Interviewer: The target is the metazoan target of rapamycin complex subunit lst8: MDQGIVLVTGGYDHSLKFWYPHDGVCYRTIPHPDSQVNQLAITPDKRCLVSAAYQQIRMYDIKSSDQTPVYVFEGMTKNVTSVGFYDNGQFMYSGGEDCMARIWDLRGSNQQCQRLFQVSSPVNCMCLHPNQATLIVGDQSGTVHVWDLTTDYNEQLIPEPEVSIHSVHIDPDGAYLAAVNSKGICYVWSLTSSGSTQPITLTPRTKTASHKKYALKCVFSPDSSLLATTSADGTCKVWSTADFSLRNTLKREADKWVWDCAFSCDSQYIFTASDHVARLWHVEQSSPIREYQGHSKAITSIAYSDRQ

The starting minibinder is: MSVVDKVLNDALERFGGLEYDEQRKELDKYLEEKMKEYGLDNNDESDIAIRFLHTLSDREYKKNR

Structure prediction before any mutation:
Amino acid sequence: MDQGIVLVTGGYDHSLKFWYPHDGVCYRTIPHPDSQVNQLAITPDKRCLVSAAYQQIRMYDIKSSDQTPVYVFEGMTKNVTSVGFYDNGQFMYSGGEDCMARIWDLRGSNQQCQRLFQVSSPVNCMCLHPNQATLIVGDQSGTVHVWDLTTDYNEQLIPEPEVSIHSVHIDPDGAYLAAVNSKGICYVWSLTSSGSTQPITLTPRTKTASHKKYALKCVFSPDSSLLATTSADGTCKVWSTADFSLRNTLKREADKWVWDCAFSCDSQYIFTASDHVARLWHVEQSSPIREYQGHSKAITSIAYSDRQ
Amino acid sequence: MSVVDKVLNDALERFGGLEYDEQRKELDKYLEEKMKEYGLDNNDESDIAIRFLHTLSDREYKKNR
């Protein structure tokens, strides 16, 4: 059974759409009632999809023809803005506008929130360090929290006070942390660890005025060679991690917001969510290879997995 | 009521009934004008725009119940 490729989109039209990446054909649409889709994530084994929604996280079986969630996580009081997995899918993390970051233990029969971390402002974004023990949380007040899951120690970085952090990401090699904010600025720290017992040290590496409008997403390529940033200015920009110089700008003339992007596992291709259309690009080319049309409103999230 | 809230409510009144593509074009144009008029920054613009989209999403769902 071929489970090597999954491409899912969701957003404001209250739907989830599954696509064949190679021809752009939508083969499955799941209604998403009572909430827009805020973010999507695929489990590492590619069996399940989760959607972050208003007061809920909804889990779906990717292979099933059912249009209802196999499980619904509750306990949040406002929009859930970020979800992700760690420890090979045994744990899920989530963050939301209720100012809470949560850890969910998925190992038992009870899908219960195991841990809570309260911040003083709505959570916009989260990512996990490759060490599987450090969680990064970006909030609306402009704070980047570095939460050590083993010691419960929290460090705060405040690149620009009161300017919302919209996205954070650490490259797979663990060399860099990127954060983008509402002013379109991308901040990058170098990450170092001098041993397994030492905390991660964050040292400012660069600050780039990447976009003319607020930035919505930042993500490193799987090979750690590239950083992609997306913005309400209608562009997705691709930067080299060798020197953080601009390598390419992915733009279509009338596009307004690029909400999300996702790299292919070989780091040669990138998907963008531009308004109601998703597009596939080669990272070095100026024209899209394929379009994924069918949503009637903005796509807010792309989940893509192509590892076999 | 803050300036941000006033701009959001006015945008909802003006553009909430438009077809999606036109709604997005008009909202962007309106916000650019109001940023100049009230001295709003990109952080204020993002707050207004995201809340606008969330509010309209909720209203459309409740209307169809």

Designer: All structures and effects on binding here are computed predictions, not measurements.

Interviewer: What do the binder mutations Y20L and N43H do?

Designer: Predicted affinity is far lower. Y20 originally hydrogen-bonds to target D275 and the A298 backbone, which leucine's side chain cannot do, while N43 bonds to target S182 and the E162 and S164 backbones. The mutant has no reliable placement, so its contacts are unknown.

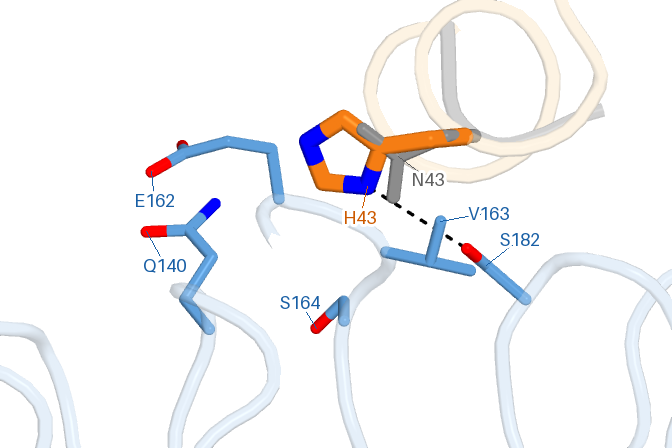
N43H near target E162, S164 and S182, with the old side chain gray, the new one orange and target residues blue. The close-ups each come from a single predicted structure, whose polar contacts are dashed; the description keeps to bonds found in a majority of the models.

Interviewer: What about Y20G, S46Q, A49L and Y61R?

Designer: That design comes out far behind in the prediction, with no trustworthy binding mode. Binder S46 and A49 sit against target Y214 and W257, respectively, so larger replacements may crowd them. The binder also loses both interface tyrosines, and the start remains the baseline.

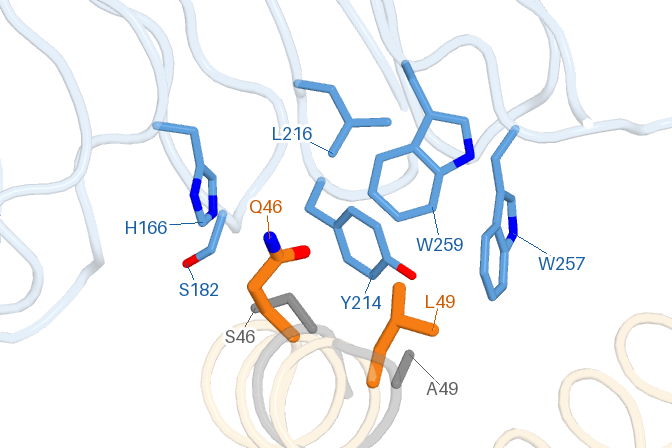
S46Q and A49L beside target Y214 and W257.

Interviewer: And R24M with N43H?

Designer: Predicted binding is improved, making this the baseline. M24 gives up arginine's salt bridge to target D275, and H43 keeps the hydrogen bond to target S182 but loses those to E162 and S164. These contacts don't explain the gain, though it casts suspicion on Y20L in the first design.

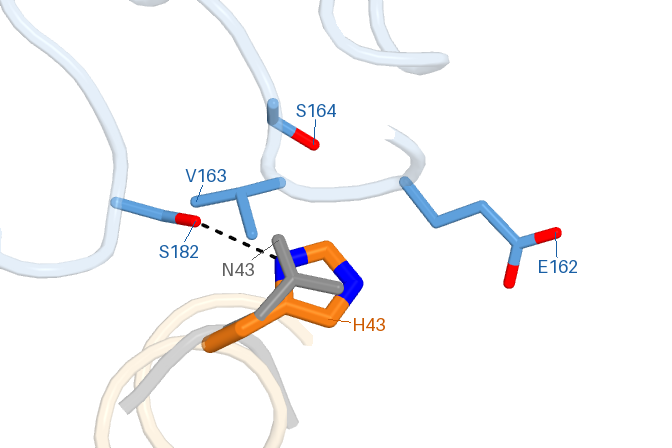
N43H with target E162, S164 and S182.

Interviewer: How do N42D, E45K, S46T and I50V fare?

Designer: They underperform badly in silico, leaving the binder's position uncertain. In the baseline, binder N42 rests against target K213, and E45 forms a salt bridge with that lysine. E45K could turn attraction into repulsion, but its effect isn't isolated.

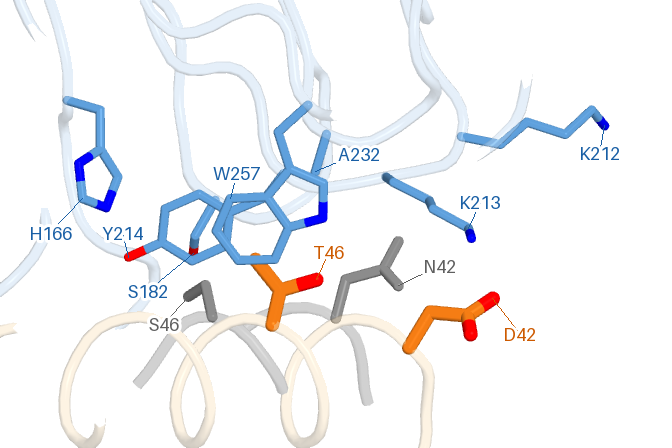
N42D and S46T near target K212, K213 and Y214.

Interviewer: What does H54N do alone?

Designer: It comes out ahead in the prediction and joins the baseline. Asparagine keeps histidine's hydrogen bonds to target Y12 and Q36 without pressing against them. A compact amide may suit this polar spot better than a ring.

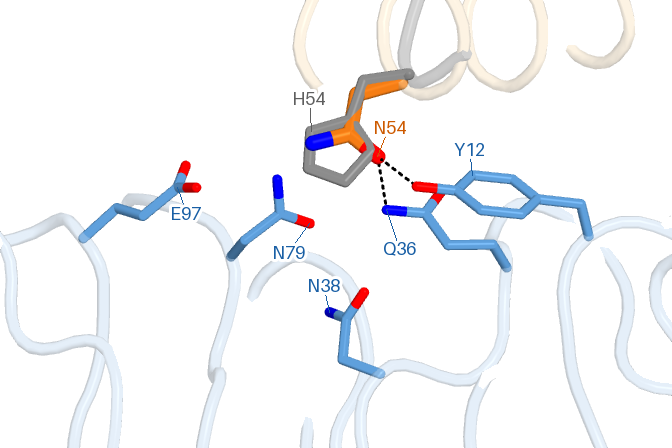
H54N beside target Y12 and Q36.

Interviewer: Suppose we add S46A and Y61N.

Designer: Predicted binding is essentially unchanged, so neither is kept. A46 lies against target Y214 as serine does, while N61 stays against target D34 and adds a hydrogen bond to its backbone. Binder I50 also gains contact with target W257, yet these additions bring no clear benefit.

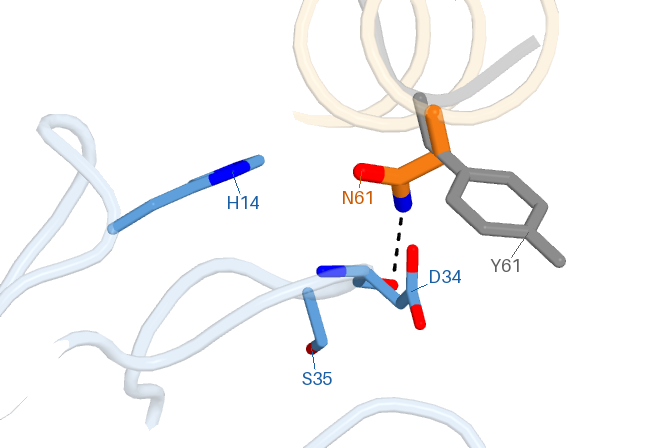
Y61N near target H14, D34 and S35.

Interviewer: What happens with Y20K, H43D, S46W and I50V?

Designer: They are predicted to destabilize the complex greatly, and no dependable arrangement emerges. Lysine replaces a ring lying against target K297, possibly bringing like charges together. Tryptophan may also be too bulky beside target Y214.

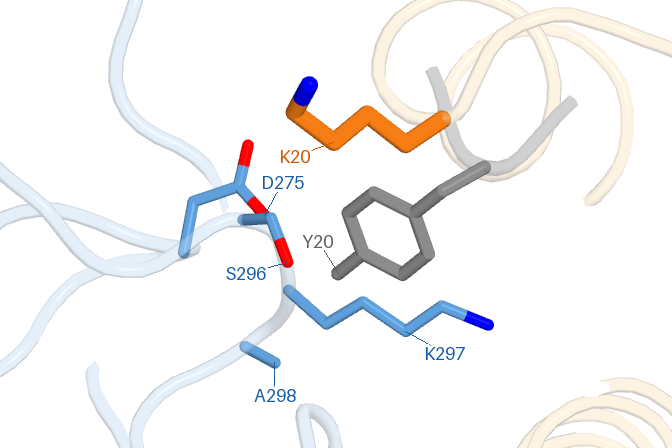
Y20K among target D275, K297 and A298.

Interviewer: And N42D, H43R, S46N and E60D?

Designer: Predicted affinity is lower. D42 loses the hydrogen bond to the target's K212 backbone, and R43 puts a positive charge near target K183. The shorter D60 loses the salt bridge to target K297, and binder E45 loses its own to target K213. Together, these changes may outweigh new contacts with the target's tryptophans.

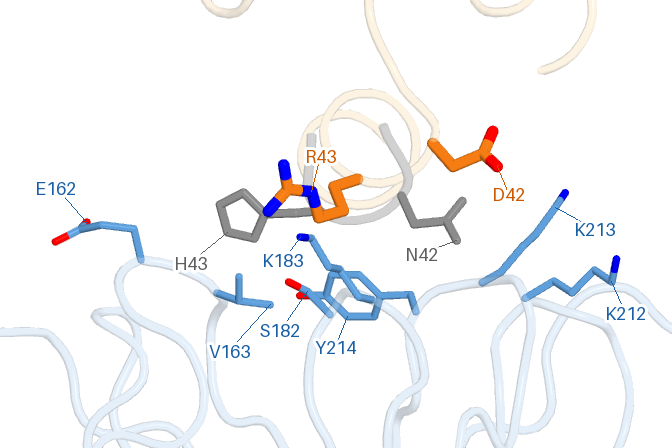
H43R and N42D near target S182, K183, K212 and K213.

Interviewer: How about Y20Q with H43Y?

Designer: In the prediction, that pair falls far behind, without a credible bound structure. Glutamine can hydrogen-bond but lacks tyrosine's broad face against target D275 and K297. Tyrosine at binder position 43 may also fit poorly by target S182.

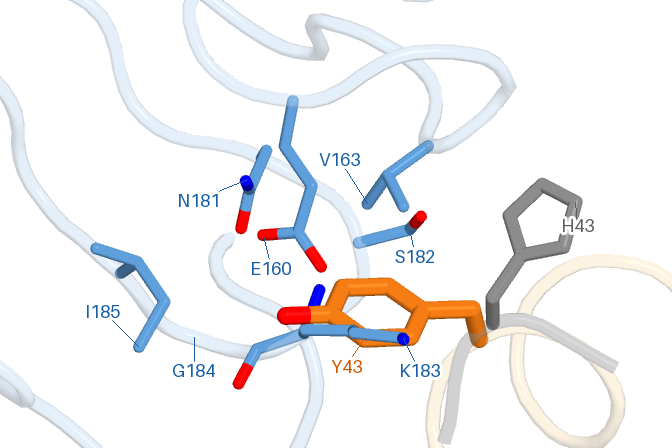
H43Y laid onto the earlier design's pose, near target N181, S182 and K183.

Interviewer: What comes of D10E, M24R, S46A and A49T?

Designer: This design outperforms the baseline in silico, and all its mutations carry forward. A46 now touches target W257 as well as Y214, T49 stays against W257, and binder I50 settles onto target W257 and W259. The restored R24 only grazes the target, and position 10 makes no lasting contact before or after. A closer fit to the aromatic patch is plausible, though no single mutation can take the credit.

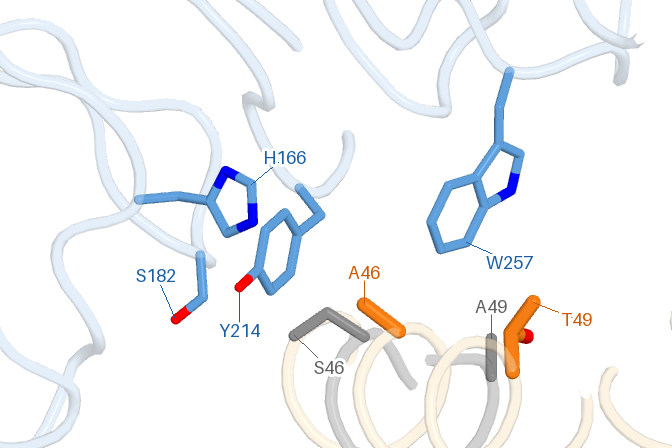
S46A and A49T beside target Y214 and W257.

Interviewer: What if H43N and T49A restore those starting residues?

Designer: Predicted binding is reduced. N43 regains its bonds to the target's E162 and S164 backbones, and binder R24 its salt bridge to target D275. However, binder A46 loses contact with target W257, and I50 with target W259. Covering those rings may matter more than the recovered polar contacts.

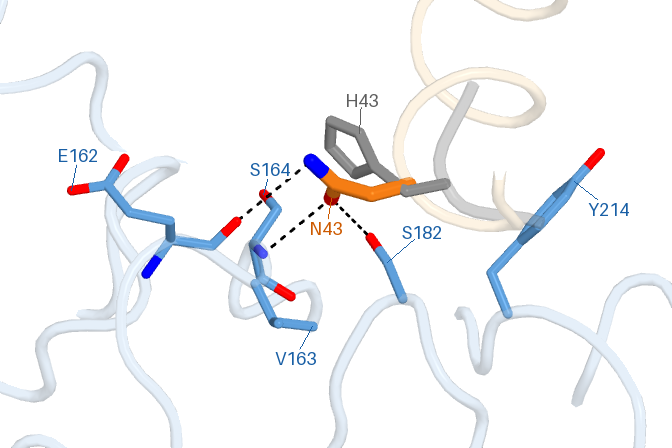
H43N near target E162, S164 and S182.

Interviewer: Where do N42D, D47E, S57R and R65Q lead?

Designer: To much lower predicted affinity. Binder S57 hydrogen-bonds to target H14 and to both the side chain and backbone of Q36. The longer arginine reaches target S35, Y54 and N79 and still bonds to Q36, but loses H14 and the backbone bond. D42 again drops its bond to target K212, while E47 and Q65 lose only glancing contacts. The disrupted hydrogen bonds may account for the decline.

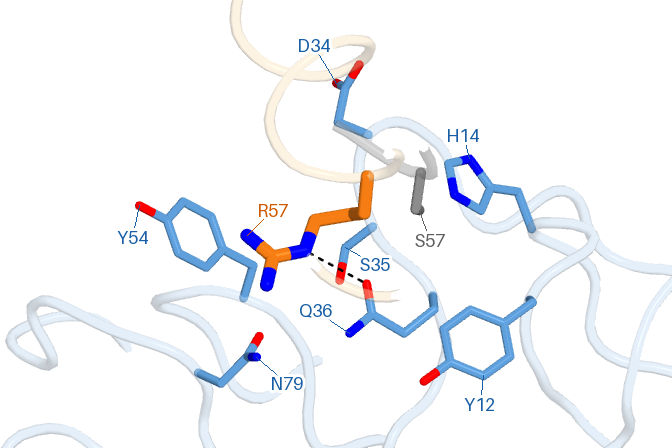
S57R among target H14, S35, Q36, Y54 and N79.

Interviewer: How does the design with Y20F, I50V, E60Q and R65E compare?

Designer: It underperforms by a wide margin in silico. F20 still lies against target K297 but, lacking the hydroxyl, loses the bonds to D275 and A298. The smaller V50 keeps target W257 but loses W259. Binder positions 60 and 65 have little contact to lose, so the other mutations seem likelier causes. A new salt bridge from binder D28 to target K256 doesn't rescue the design.

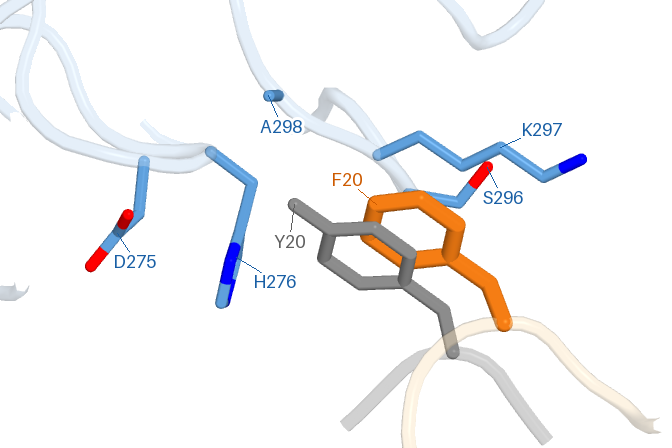
Y20F beside target D275, K297 and A298.

Interviewer: And Y20R, H43T, I50Y and N54F?

Designer: Predicted binding is sharply reduced, and the new contacts can't be assigned. Phenylalanine cannot reproduce N54's hydrogen bonds to target Y12 and Q36, and tyrosine may overfill I50's space against target W257 and W259. The binder also gives up Y20 and H43.

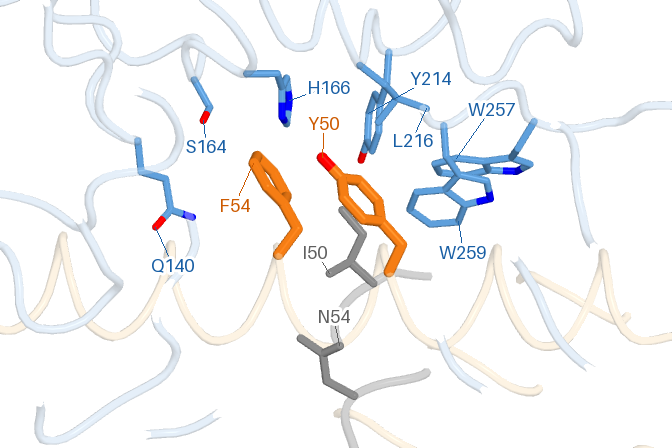
I50Y and N54F with target Y214, W257 and W259.

Interviewer: What about Y20N, D21R, L53Y and R65Q?

Designer: The prediction puts them far behind, with no convincing docking. D21R removes a negative charge near target D275, which might help alone. But asparagine lacks Y20's reach, and Y53 may crowd target Y12 and W259, where leucine fits.

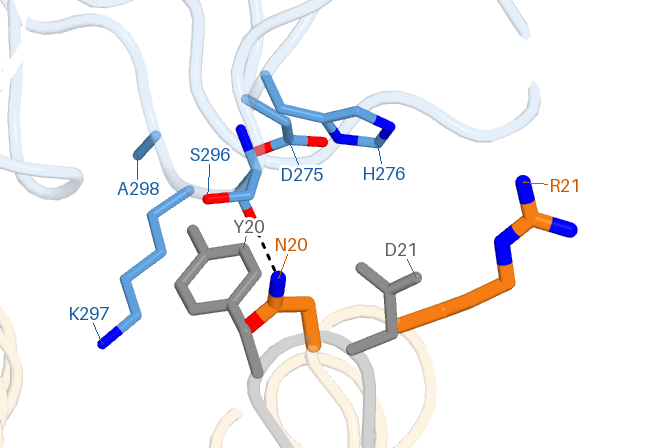
Y20N and D21R near target D275, K297 and A298.

Interviewer: What is the effect of H43N, T49V, N54S and S57H?

Designer: They are predicted to destabilize the complex markedly. N43 still bonds to target S182 and V49 still meets target W257, but binder A46 and I50 lose that ring. S54 only brushes target Y12 and Q36, and H57 leaves target H14 and Q36 for K297. Losing that cluster of hydrogen bonds probably contributes.

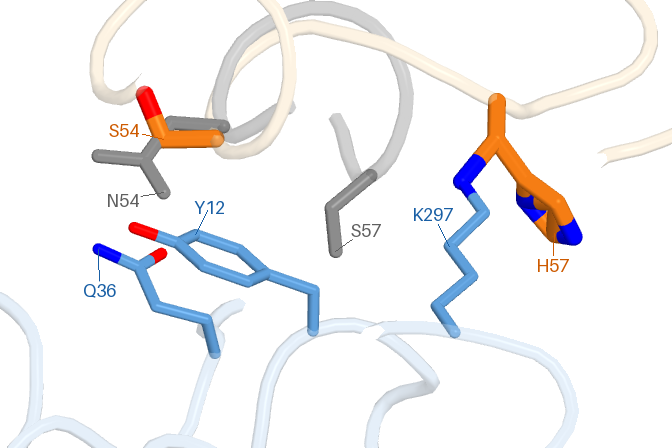
S57H and N54S with target Y12, Q36 and K297, the old binder laid onto the new pose.

Interviewer: Which design is best overall?

Designer: The one carrying D10E, N43H, S46A, A49T and H54N, with predicted affinity far higher than the start's: MSVVDKVLNEALERFGGLEYDEQRKELDKYLEEKMKEYGLDNHDEADITIRFLNTLSDREYKKNR

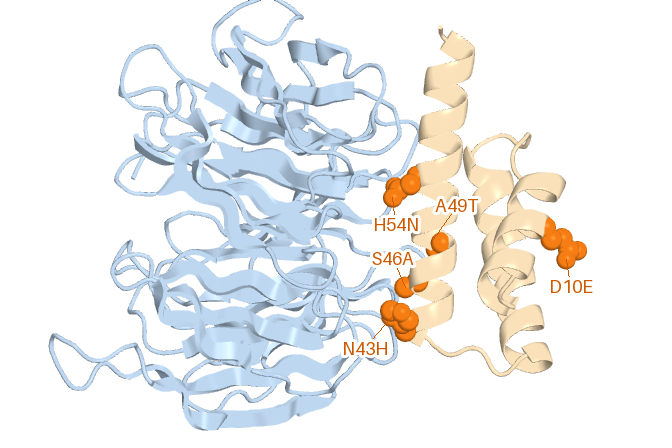
The final complex, with the target pale blue, the binder pale orange and side chains that differ from the start as orange spheres.

Interviewer: What does this target want from a binder?

Designer: The predictions favor small and aliphatic side chains along the binder's third helix, with A46, T49, I50 and L53 covering target Y214, W257, W259 and Y12. Beside them, compact polar N54 and S57 bond to target Y12, H14 and Q36. At the helix's start, N42, H43 and E45 engage target K212, S182 and K213, respectively. On the second helix, Y20 supplies both a ring and a hydroxyl to target D275, K297 and A298.

They disfavor designs that replace binder Y20, put bulky residues at 46, 50, 53 or 57, introduce D42, or reverse E45's charge. Only H54N appears alone, so the other preferences are inferences from combined mutations.